# Recognizing an NTF2-related export protein with a helical minibinder

A binder that covers a mixed protein surface must fit its nonpolar side chains closely while compensating any polar groups it deprives of water. The site on NTF2-related export protein 2-like, from Xenarthra, posed both problems, with aliphatic and aromatic residues on strands and helices lying beside exposed backbone.

Target: MDGNRDQISLLYIEEATLMWNGKPILGQKALNEFFTSLPASSFHVSAVDCQPVRHPEMNDQVQIRVLVVVCGTVKFEGKPQRNFHQTFILKQLPSSENTKWKIAHGCFRFQDWGQ

Starting binder, 94 residues: NDSRELANIIITADALASIAENAIVAAESGSSNSKIIKLILSLLKAILALLKRAVGRRKKKGSSSDSSDIREARRLIRRLERNIKRLEKILASQ

All structures and changes in binding described here came from computation, not experiment. Each mutant was built on and compared with the template, the best design up to that point. Residues belong to the binder unless marked as the target's.

## V25S+S29A+I40S

I40, in helix 2, rested against target L11. In helix 1, V25 grazed target L10 and S29 had no stable partner. When these mutations were introduced, predicted binding declined. None of the new residues held a contact, and L39 left target F43. Lost nonpolar cover over target L11 was a plausible, though unisolated, cause.

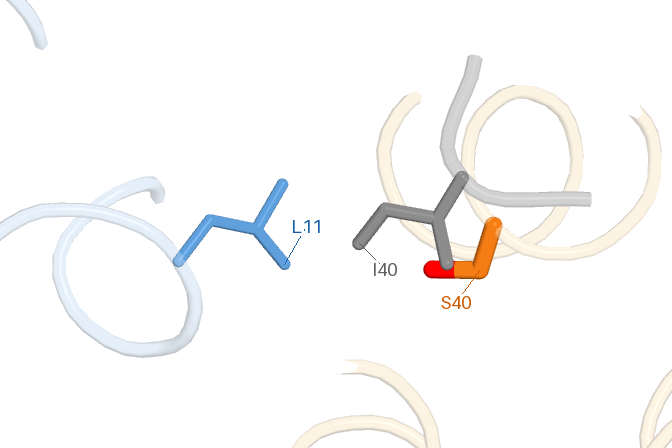
I40S beside target L11, with the old side chain gray, the new one orange and target residues blue. Here and below, any dashes link polar atoms that lie close in one sampled model; the text counts only contacts that most of the models share.

## I9T+I11M+D14S

Along helix 1, I9 brushed target C50, I11 lay against target W101, and D14 hydrogen-bonded to that tryptophan. Incorporating the three mutations reduced computed affinity. T9 still brushed the cysteine, M11 turned to target P52 and V66, and S14 found no partner. Giving up both tryptophan contacts may have been the cost.

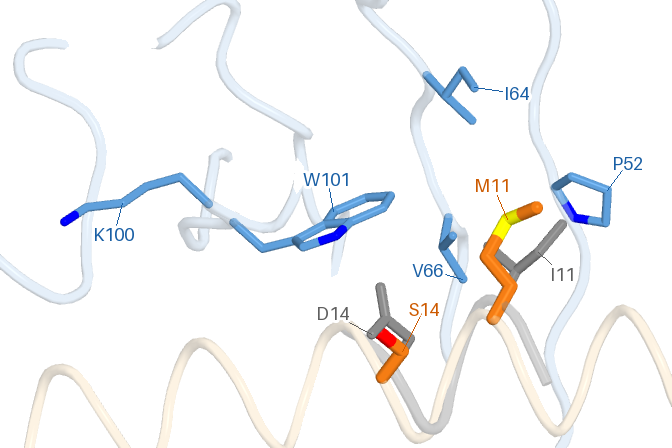
I11M and D14S with target P52, V66 and W101.

## K35Q

K35, in helix 2, hydrogen-bonded to the backbone of target F35, T36 and L38 and lay along target L38, P39 and A40. The mutant was expected to bind much as the template did, and was not retained. Glutamine bonded to the backbone of target L38 and P39 and to target S41, suggesting that a neutral donor could replace the charged one.

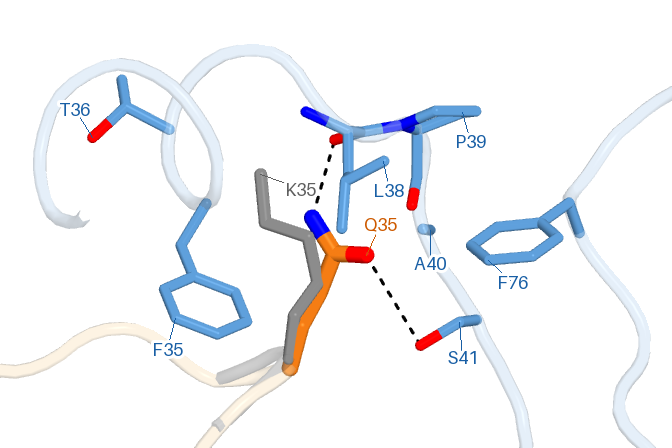
K35Q with target F35, T36, L38, P39, A40 and S41.

## I19T

I19 projected from helix 1 onto target L90, W101 and K102. With threonine introduced, predicted binding fell sharply, and the complex could not be modelled reliably. A shorter, hydroxyl-bearing side chain probably left this largely nonpolar patch underfilled.

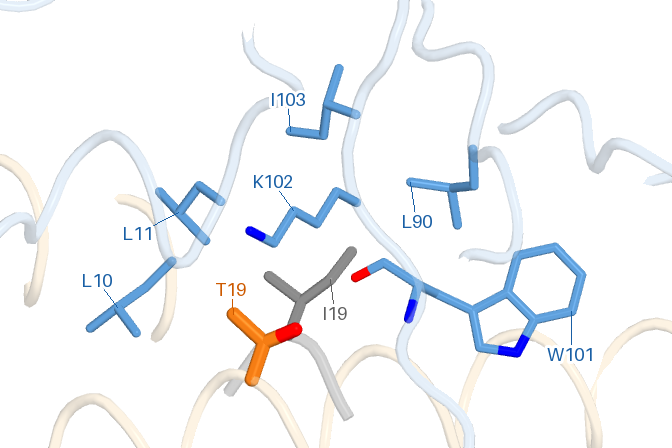
I19T with target L90, W101 and K102.

## S18A

S18, in helix 1, touched target W101 and hydrogen-bonded to its backbone. Incorporating alanine left computed affinity essentially unaltered, and the template stood. A18 kept the contact without the bond, which had perhaps only repaid the cost of desolvating the hydroxyl.

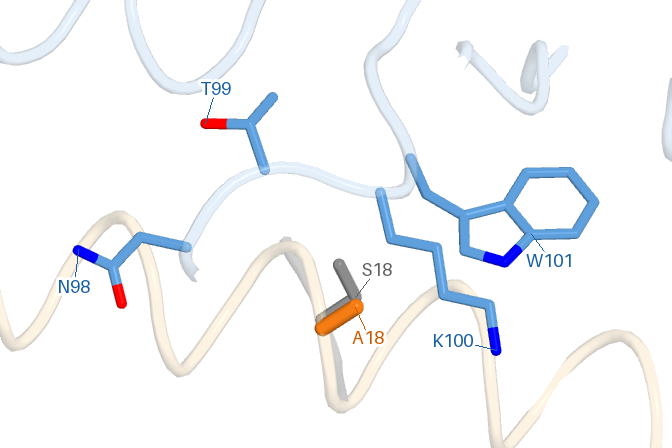
S18A near target K100 and W101.

## S42A

S42, in helix 2, lay against target F43. The mutant was predicted to bind far more avidly and became the template. Alanine kept the same partner, while loop residue S31 gained contact with target D6. These small changes hardly explained so large a gain, but alanine favors helices and would avoid burying a hydroxyl against an aromatic ring.

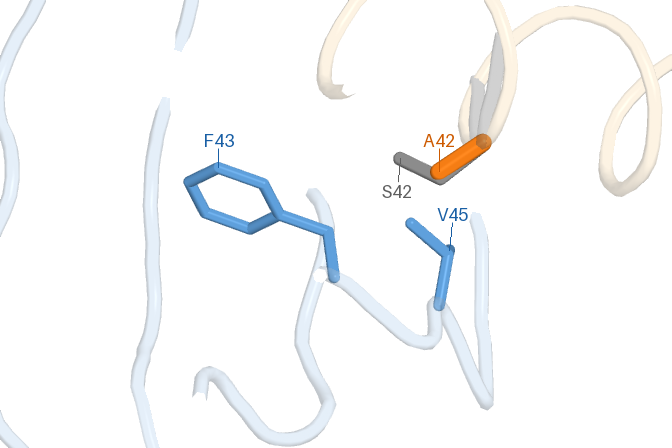
S42A with target F43 and V45.

## N8L+I9L+N22D

In helix 1, N8 touched target P52 and I9 skimmed target C50, while N22 rested on target L10 and hydrogen-bonded to its backbone. When all three were replaced, modelled binding declined steeply. The leucines kept the old contacts, but D22 formed a salt bridge with target K100 instead. Both S31 and N33 lost hydrogen bonds to target Q7, so a loosened binder loop may have contributed.

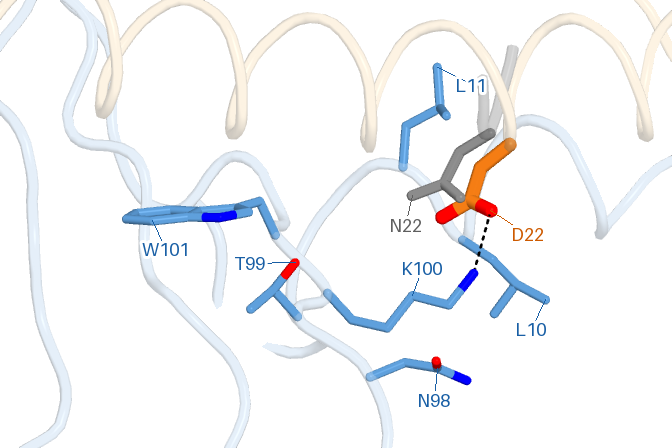
N22D with target L10, K100 and W101.

## N8D+N33D+L43I

N8 touched target P52, and N33 hydrogen-bonded to target Q7 and the backbone of target F35. L43, in helix 2, met target V70 and F88. Incorporating these mutations boosted predicted affinity, and all three entered the template. D8 and I43 kept their partners, while D33 retained only its backbone bond to target Q7. A42 and A46 gained target V45 and V48, respectively, although D14 lost its bond to target W101. Helix 2 may have settled better on the strands, but no single mutation could be credited.

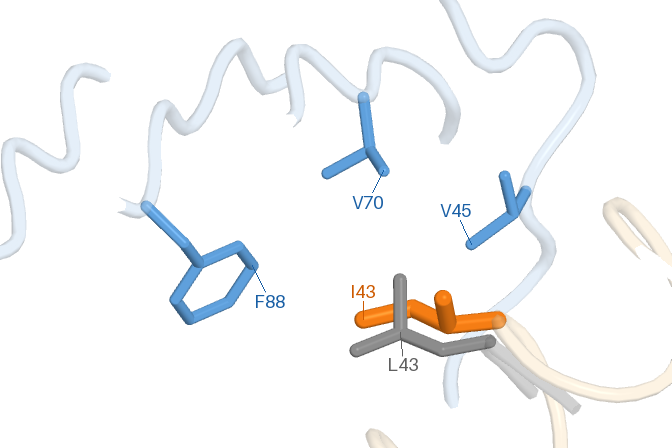
L43I with target V45, V70 and F88.

## I43N+R79E+I90L

I43 covered target V70 and F88, whereas R79 and I90, in helix 3, had no lasting target contacts. The mutant was expected to bind less avidly than the template. N43 reached only the phenylalanine, and the helix 3 positions remained uninvolved. An amide on this nonpolar surface was the likeliest liability.

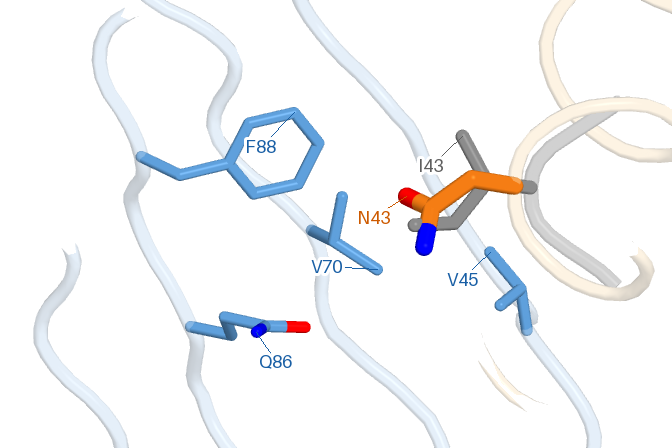
I43N with target V70 and F88.

## N22D

In this template, N22 touched target L10 and hydrogen-bonded to the backbone of target L10 and W101. When aspartate was introduced alone, predicted binding declined. The salt bridge to target K100 reappeared, but the backbone bonds vanished, as did the bond from S31 to target Q7. A carboxylate cannot donate hydrogen bonds as an amide does, and the ion pair apparently did not compensate.

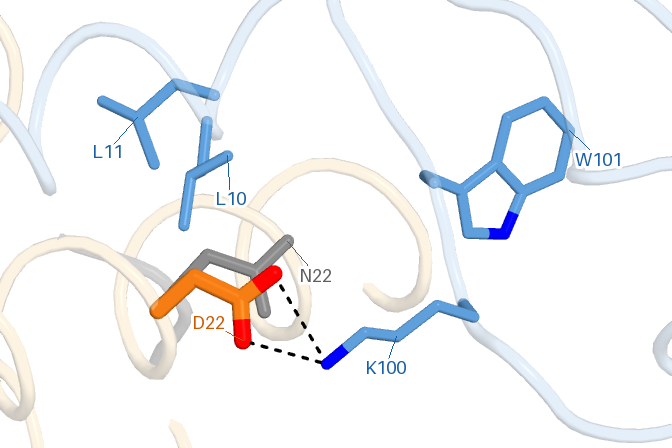
N22D with target L10, L11, K100 and W101.

## I11V+I19K+V25M

I11 now touched target P52 and V25 touched target L10, while I19 still covered target L90, W101 and K102. Incorporating these mutations greatly reduced computed affinity and left the binding mode uncertain. Placing a charge on a nonpolar patch beside target K102 made I19K the chief suspect, though it was not tested alone.

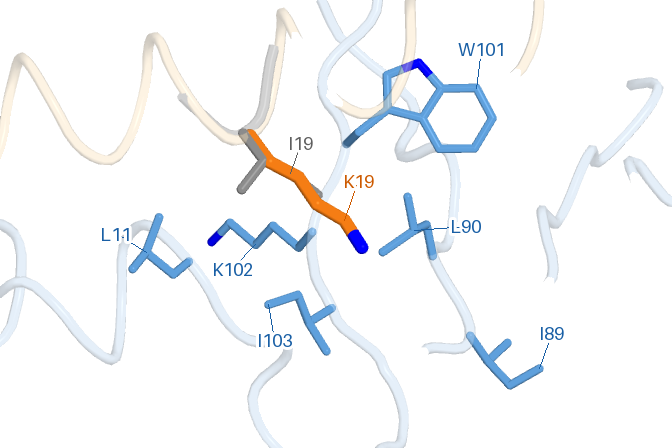
I19K laid onto the earlier design's pose, with target L90, W101 and K102.

## A46S

A46, in helix 2, sat against target V45 and V48. The mutant was predicted to bind less avidly. Serine kept only target V48, and A42 lost target F43. The valines presumably offered the hydroxyl nothing in return for its lost water.

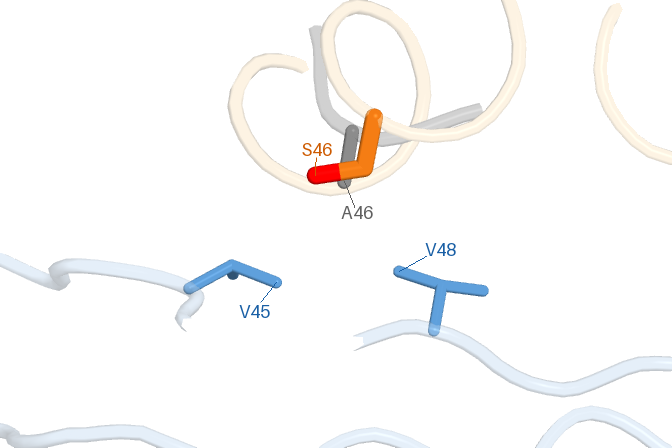
A46S with target V45 and V48.

## I9T+L16M+I19W

I9 lay at the fringe of target C50, L16 touched target L90, and I19 occupied its patch on target L90, W101 and K102. When these mutations were introduced, modelled binding dropped markedly. T9 lost contact, M16 added target F88, and W19 spread across target L11, L90, W101 and I103, bonding to the backbone of the first. However, V25 and S31 lost contacts, suggesting that the bulky ring displaced its surroundings.

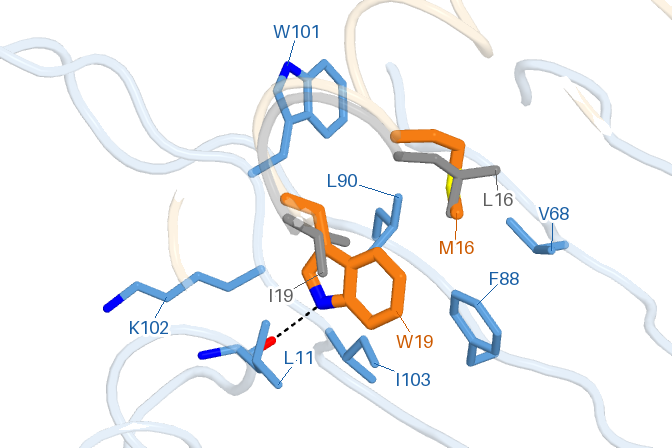
I19W and L16M with target L11, F88, L90, W101 and I103.

## A15V

A15, in helix 1, faced target W101. Incorporating valine severely reduced predicted affinity. V15 added target L90, but D8, T12 and L16 lost target P52, V66 and L90, respectively. The branched side chain probably wedged the helix away.

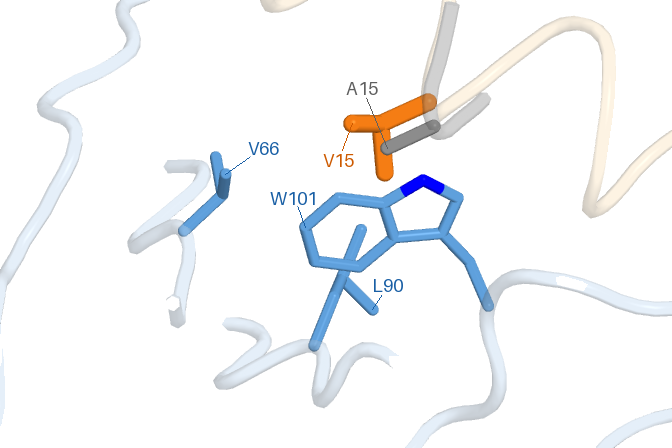
A15V with target V66, L90 and W101.

## S29T+I37T+L39Q

S29 grazed target R5. In helix 2, I37 grazed target Q7 and L39 leaned on target F43. The mutant was expected to bind about as well as the template and was set aside. T29 remained peripheral, T37 hydrogen-bonded to target Q7, and Q39 kept the phenylalanine while bonding to target Q86. Loss of the bond from S31 to target Q7 may have offset these additions.

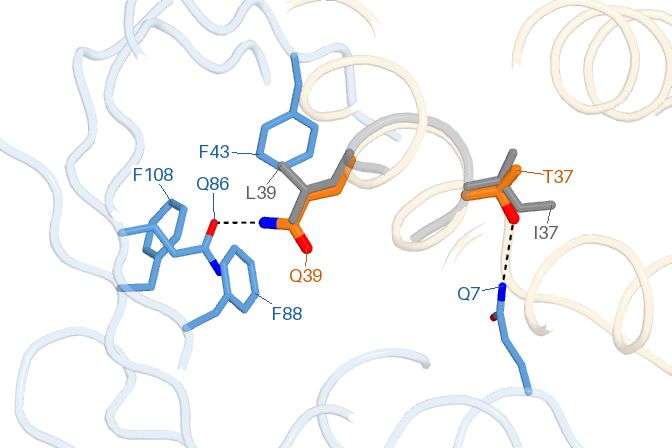
L39Q and I37T with target Q7, F43 and Q86.

## A15G+K35R+L39F

A15 touched target W101, L39 touched target F43, and K35 bonded to the backbone of target F35 and L38. When these mutations were introduced, computed binding declined. R35 added a backbone bond to target T36 and F39 reached target Q86, but G15 scarcely met the tryptophan and I43 lost target V70. Glycine's missing methyl group and poor helix propensity offered one possible explanation.

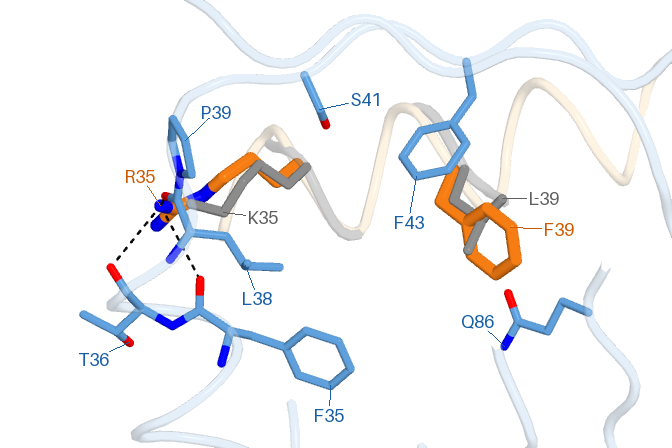
K35R and L39F with target F35, T36, L38, F43 and Q86.

## A15L+D33N+L50A

A15 faced target W101, the backbone of D33 bonded to target Q7, and L50, in helix 2, skimmed target V48 and C50. Incorporating these mutations reduced predicted affinity drastically. N33 kept the bond, A50 lost contact, and L15 spanned target V66, L90 and W101. D8 and I11 left target P52, and T12 left target V66, echoing the apparent crowding in A15V.

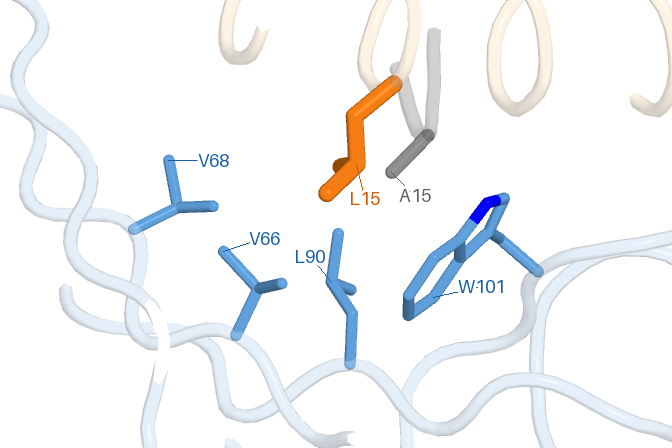
A15L with target V66, L90 and W101.

## What the site favored

The best design carried N8D+N33D+S42A+L43I. It had a confidently modelled interface and was predicted to bind far better than the starting binder.

Final sequence: NDSRELADIIITADALASIAENAIVAAESGSSDSKIIKLILAILKAILALLKRAVGRRKKKGSSSDSSDIREARRLIRRLERNIKRLEKILASQ

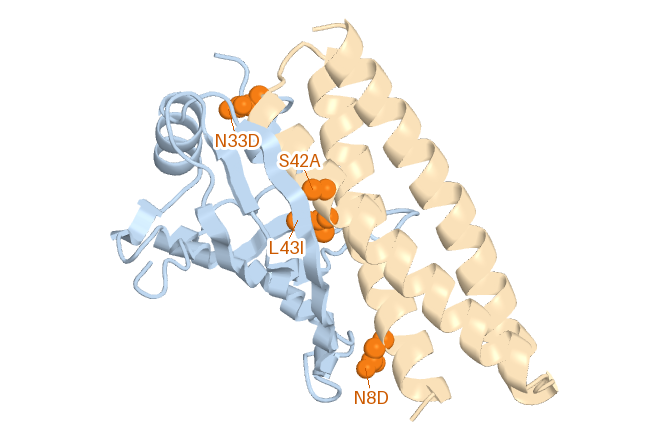
The final complex, with the target pale blue, the binder pale orange and side chains differing from the start as orange spheres.

On helix 1, the predictions favored alanine at 15 against target W101, a medium-sized nonpolar isoleucine at 19 over target L90 and W101, and asparagine at 22 to bond with the target's backbone. On helix 2, they favored alanines at 42 and 46 against target F43, V45 and V48 and, on evidence from combined mutations, aliphatic residues at 40 and 43 over target L11, V70 and F88. Position 18 accepted serine or alanine, and position 35 lysine or glutamine.

The predictions disfavored added bulk at 15, polar or oversized residues at 19, aspartate at 22 and serine at 42 or 46. New contacts often brought no predicted gain when neighboring residues lost theirs.